# Mutating a minibinder against a Methylotuvimicrobium type VI secretion lipoprotein

The surface in question is a patch of helix and neighbouring loops, mixing aromatic, aliphatic and charged side chains, on a VC_A0113 family type VI secretion lipoprotein from Methylotuvimicrobium. All structures and binding changes here come from a model's predictions for each variant, and none are measured.

Target: MHGAYLGLNNQYKIMNKSNRIDLSRLNTQWRILLLSALLLNTTACSTKEEVIAPTPDPTILELKLKAGKLLNPDIEGRASPLVVRIYQFEAIDKFNTSDFFAIYDNDVALLGQDIIFRKELELQPDTNRNLSLESKPEARYLAIFAAFRNLDTAQWKASMKIVPNQTNKVTINFDQYTVTLKTKNAD

Starting binder, 64 residues: SELLREVDRFLAEVMARPSPEWSDEELDEMIARAEGLLEALEAAGIKIPGTLKAQYEWLRRRRA

Predicted structure:
């Protein structure tokens, strides 16, 4: 029996006088061996070699906004509410170089190409707010704009780089005239 | 002083409503009000608040 013809035709037994297999003379052990060899060949392709590409960890901002008791005083020294905007930017240069009112009145037109996220809120004196935000991959900078009444003394903006693919824990302090950012070290 | 309270009220009013929502007439009115306050402060010998000056300069740039 030629192995070449047998290899071409698993079910397709070639019946030649010179190549005939007498199945009545084969014992059960040979039939089992042939079936086992065939089964081994048919199962060889079940190995899975897929490389599991790790999904990047999400970028999370855990923001604690802390407003002091003497927040944003009026001319009589009384604390007042503060309008705050939280931005996430791809590029920060325009935000850093723009005037207060240019941002306050015209931020979408001025900064729109850089804005990934924008949220406006009002803080009351002596309050705390917690926000948890998932950042898009394009978000490179966290920036805070605070609409303080007294611009002569105000530090009305602050920013930091966002560390991608991890949780960024940020405390944002608002006092009488100043917004500041404080981050925890990585650990 | 009462004049500085009027300045503070003006600035609070302007900041309560973003200027992109204003008509050209509203913008001109706000500019005129800011100019009136600047003139009154000068006549009274009162230091011009930096916030009022910054707002006025921004309104003028926007209008131009």

The starting design is the initial incumbent, meaning the best design so far. The model cannot place it on the target with confidence. Each mutant is made from the incumbent and compared with it, and mutations are always in the binder.

## P18S and S19D

Both loop residues change, and without a settled pose neither has known contacts. Predicted affinity decreases. The mutant is also unplaced, so contacts offer no explanation.

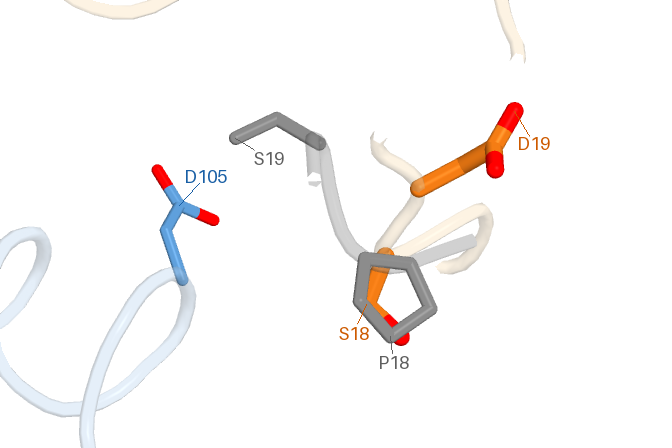
P18S and S19D near target D105, with old side chains gray, new ones orange and target residues blue. The close-ups each come from a single predicted structure, whose polar contacts are dashed; the text counts only contacts that most of the models share.

## W58R

Arginine replaces a tryptophan in helix 3 that has no assignable contacts. Predicted affinity increases sharply, and a confident pose appears. R58 lies against target F101 and Y104 and forms a salt bridge with target D105. Arginine probably suits this spot because its long stem can rest on aromatic rings while its charged tip reaches the carboxylate. This mutant becomes the incumbent.

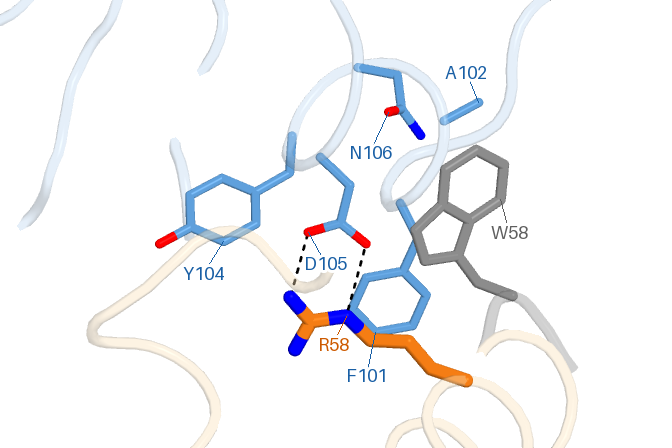
W58R with target F101, Y104 and D105.

## P20F

The binder's loop residue P20 rests against target D105. With phenylalanine there, predicted affinity decreases steeply and the pose becomes uncertain. A bulky ring may fit poorly beside the aspartate, or the loop may miss proline's rigidity.

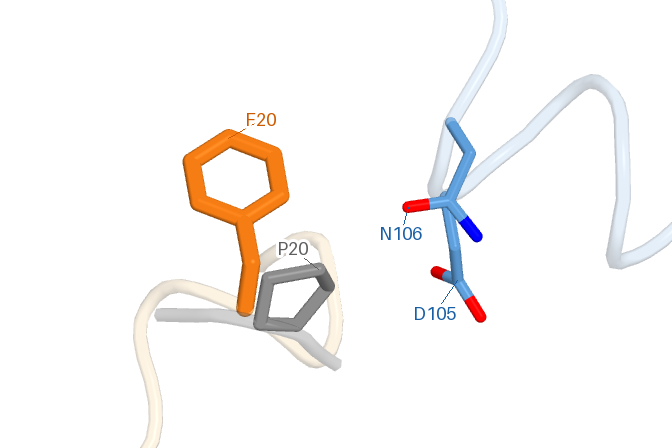
P20F beside target D105 and N106.

## L4I and A12N

In helix 1, L4 contacts target I75, while A12 only grazes target R149. The pair decreases predicted affinity. Yet I4 touches both I75 and E76, and N12 hydrogen-bonds to R149. The added contacts don't explain the loss, though both new residues favor helices less than the old ones.

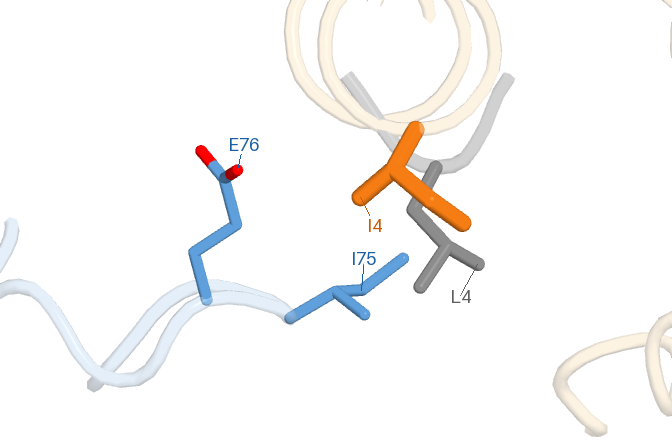
L4I with target I75 and E76.

## P20M and P49D

These two loop prolines touch target D105 and I75, respectively. Predicted affinity holds about level, and the incumbent stays. M20 just brushes target D105 and N106. D49 hydrogen-bonds to target N150 but also sits against the like-charged D152, so gains and costs may cancel. Proline is evidently not indispensable at 20, at least in this pairing.

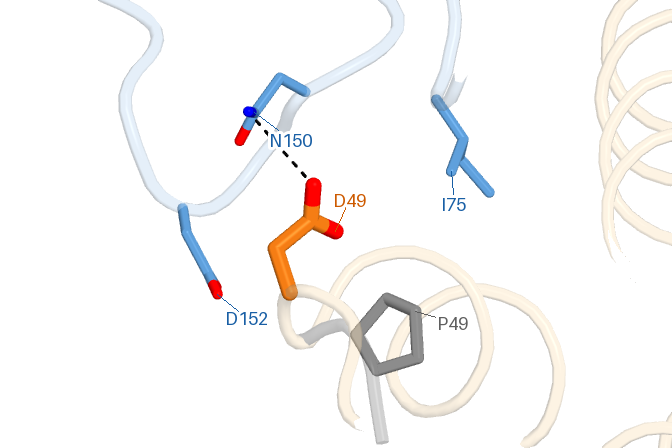
P49D with target I75, N150 and D152.

## P20D

The proline against target D105 now becomes aspartate. A large decrease in predicted affinity follows, with no reliable pose. Repulsion between neighbouring carboxylates is a plausible cause.

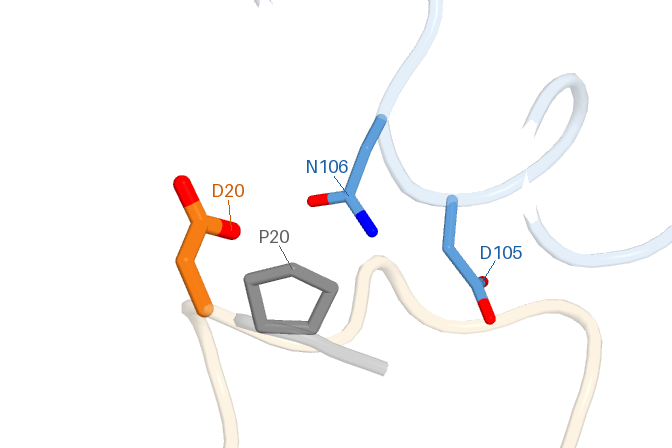
P20D, laid onto the earlier design's pose, near target D105 and N106.

## L11I and M15R

In helix 1, L11 lightly touches target I75 and R149. M15 nestles against target F100 and A147, and its backbone hydrogen-bonds to target Y104. Predicted affinity decreases heavily, and the model no longer settles on a pose. Putting a charge into methionine's nonpolar spot could be responsible, but so could the β-branched isoleucine.

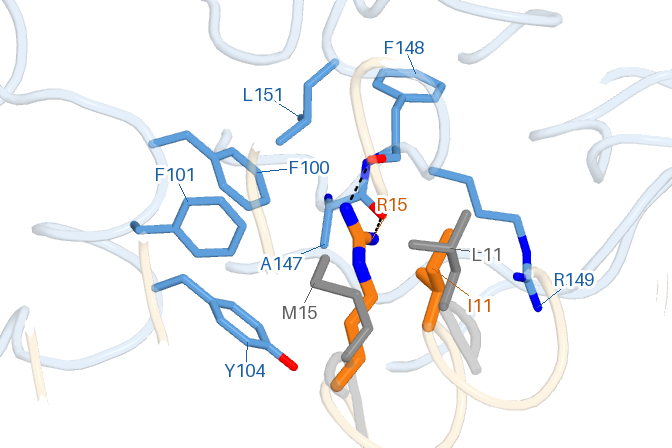
L11I and M15R with target F100, Y104, A147 and R149.

## Q55N

Q55 in helix 3 leans on target F101, and asparagine shortens it by one methylene. This increases predicted affinity. N55 only skims F101, while binder M15 trades its contact with target A147 for one with R149. Perhaps the shorter side chain lets the binder seat differently. The incumbent now carries W58R and Q55N.

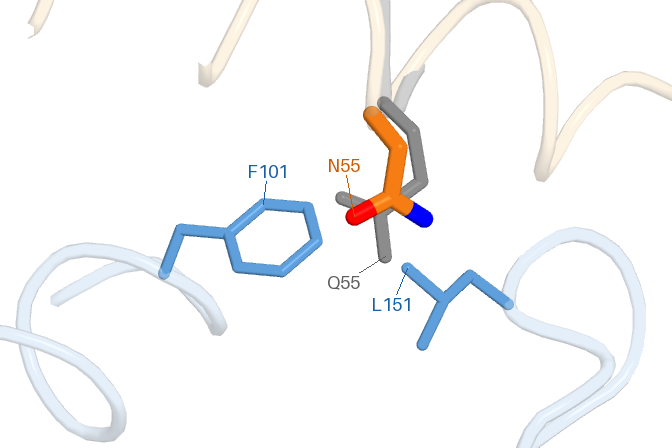
Q55N with target F101 and L151.

## S1R and R58L

S1 grazes target E76, and R58 spans target F101, Y104 and D105. Predicted affinity shows a large decrease, and the pose is lost. Leucine cannot form the salt bridge, which makes it the natural suspect, although the two mutations aren't separated.

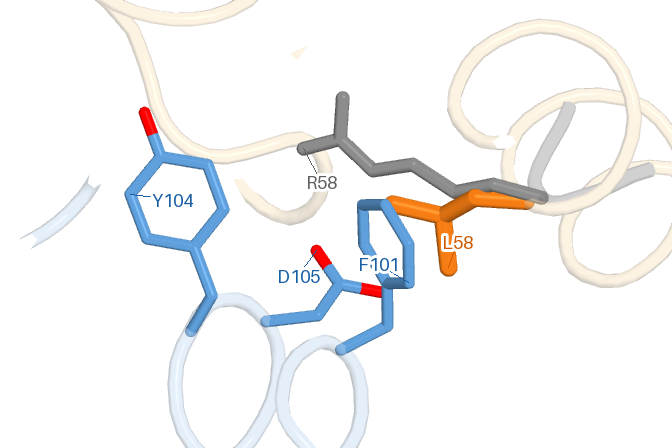
R58L with target F101, Y104 and D105.

## S1N

The terminal serine, in marginal contact with target E76, becomes asparagine. Predicted affinity is essentially unchanged. N1 makes the same faint contact, suggesting that little depends on it, and the incumbent keeps serine.

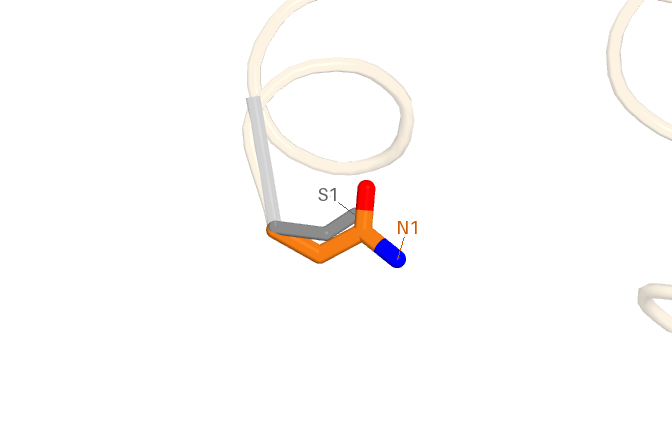
S1N, with no target residue close enough to draw.

## W22F

W22 sits in a binder loop and has no consistent contact with the target. Swapping it for phenylalanine decreases predicted affinity drastically and leaves no dependable pose. Interface contacts can't account for this. The tryptophan may support the fold, or the loop that presents P20.

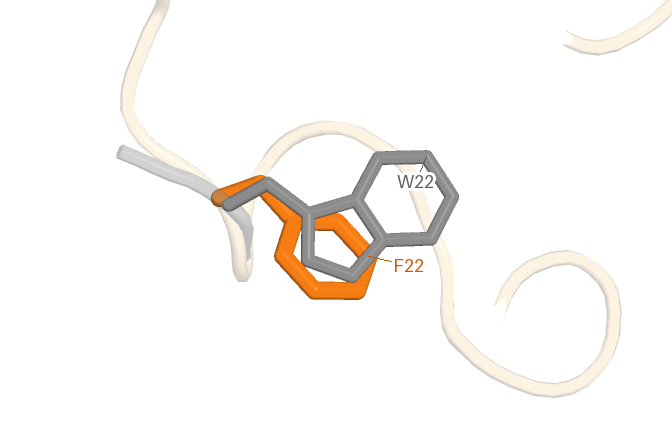
W22F, with no target residue near enough to show.

## R58M

Methionine alone replaces the arginine that touches target F101 and Y104 and pairs with D105. The decrease in predicted affinity is large, and the binder can no longer be confidently placed. Methionine is long and flexible but uncharged. Taken with the tryptophan and leucine results, this suggests that nonpolar contact is not enough here.

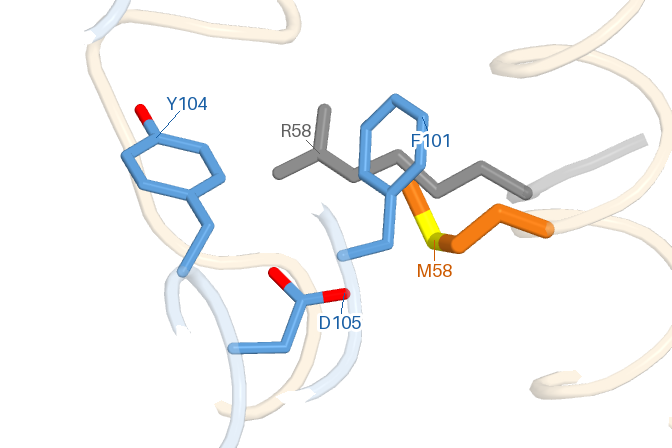
R58M with target F101, Y104 and D105.

## L4Y and G50H

L4 sits against target I75, and the backbone of G50, in helix 3, hydrogen-bonds to target D152. Together the mutations decrease predicted affinity. Y4 still touches I75, but H50 contacts D152 without the hydrogen bond, and binder P49 loses its contact with I75. A side chain at 50 may prevent a close approach, though tyrosine could contribute too.

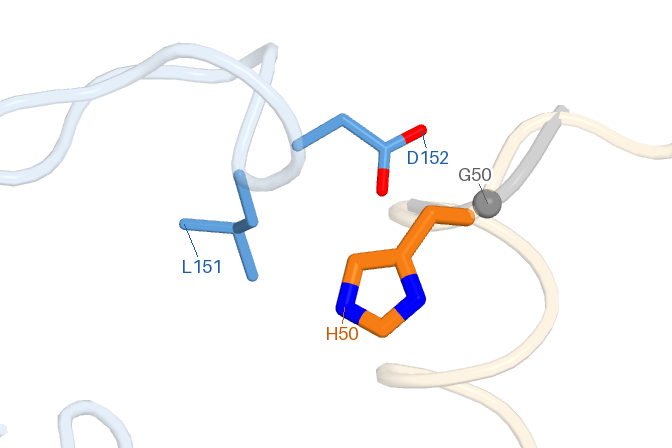
G50H with target L151 and D152.

## M30F and K53T

Neither M30 in helix 2 nor K53 in helix 3 touches the target consistently. Predicted affinity increases. The new residues make no steady target contact either, and binder M15 loses its contact with target R149, so the interface doesn't explain the gain. Better packing within the binder is possible, but neither mutation can be credited alone. Both join the incumbent.

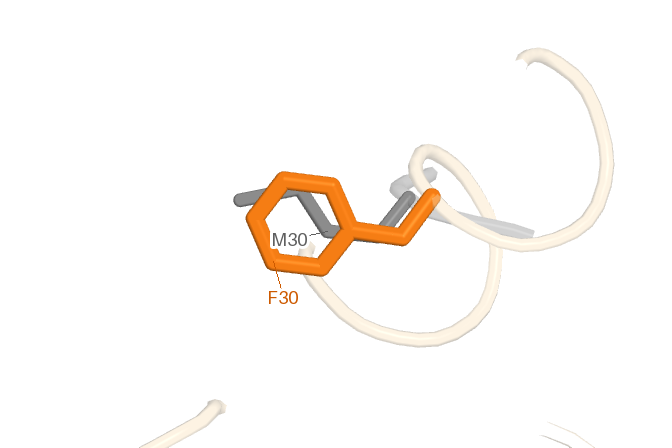
M30F, with no target residue within drawing range.

## P20N and R58Y

P20 rests on target D105, while R58 contacts target F101 and forms its salt bridge with D105. Predicted affinity decreases greatly, and no trustworthy pose remains. Tyrosine lacks the positive charge, like the other replacements for R58, but position 20 is sensitive too and may share the blame.

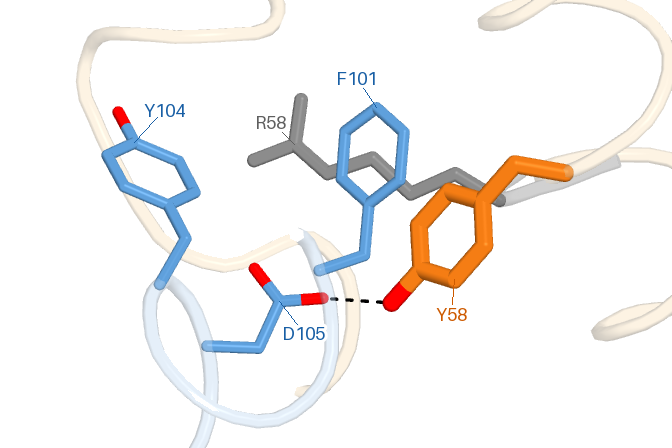
R58Y with target F101, Y104 and D105.

## The resulting design

The best design carries M30F, K53T, Q55N and W58R. Its modelled interface is confident, and its predicted affinity is far above that of the start.

Final binder: SELLREVDRFLAEVMARPSPEWSDEELDEFIARAEGLLEALEAAGIKIPGTLTANYERLRRRRA

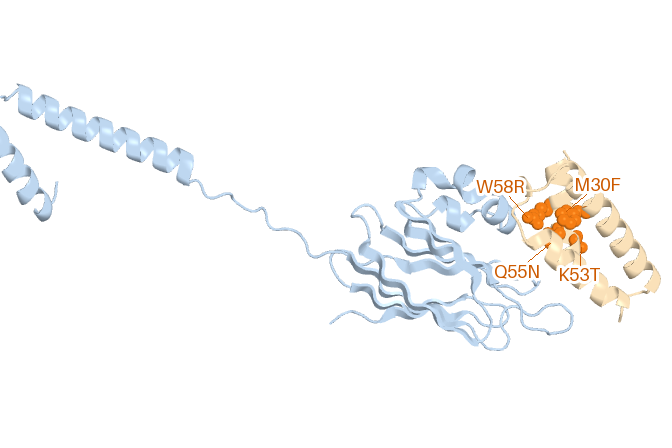
The final complex, with the target pale blue, the binder pale orange and side chains that differ from the start as orange spheres.

## What this target wants

Above all, the predictions favor arginine at binder position 58, lying on target F101 and pairing with D105. Every uncharged residue tried there comes without a confident pose. Nearby, they favor the short N55 against F101. Binder S19 and P20 also meet D105, and M15 provides a nonpolar contact with target F100.

At target I75, the model places the nonpolar binder residues L4, V7 and P49. Binder R5 and D8 form salt bridges with target E76 and R149, respectively, although D8 also lies near the acidic D74 and E76. Binder G50 hydrogen-bonds through its backbone to target D152, and T51 to the backbone of target R149 and L151. R5, V7, D8 and T51 are never mutated, so their importance is inferred from the pose alone.

The predictions argue against phenylalanine or aspartate at 20 and, less firmly because these changes come in pairs, against arginine at 15 or histidine at 50. Away from the interface, they favor keeping W22 and the F30/T53 pair. Extra contacts alone are no guarantee of higher predicted affinity.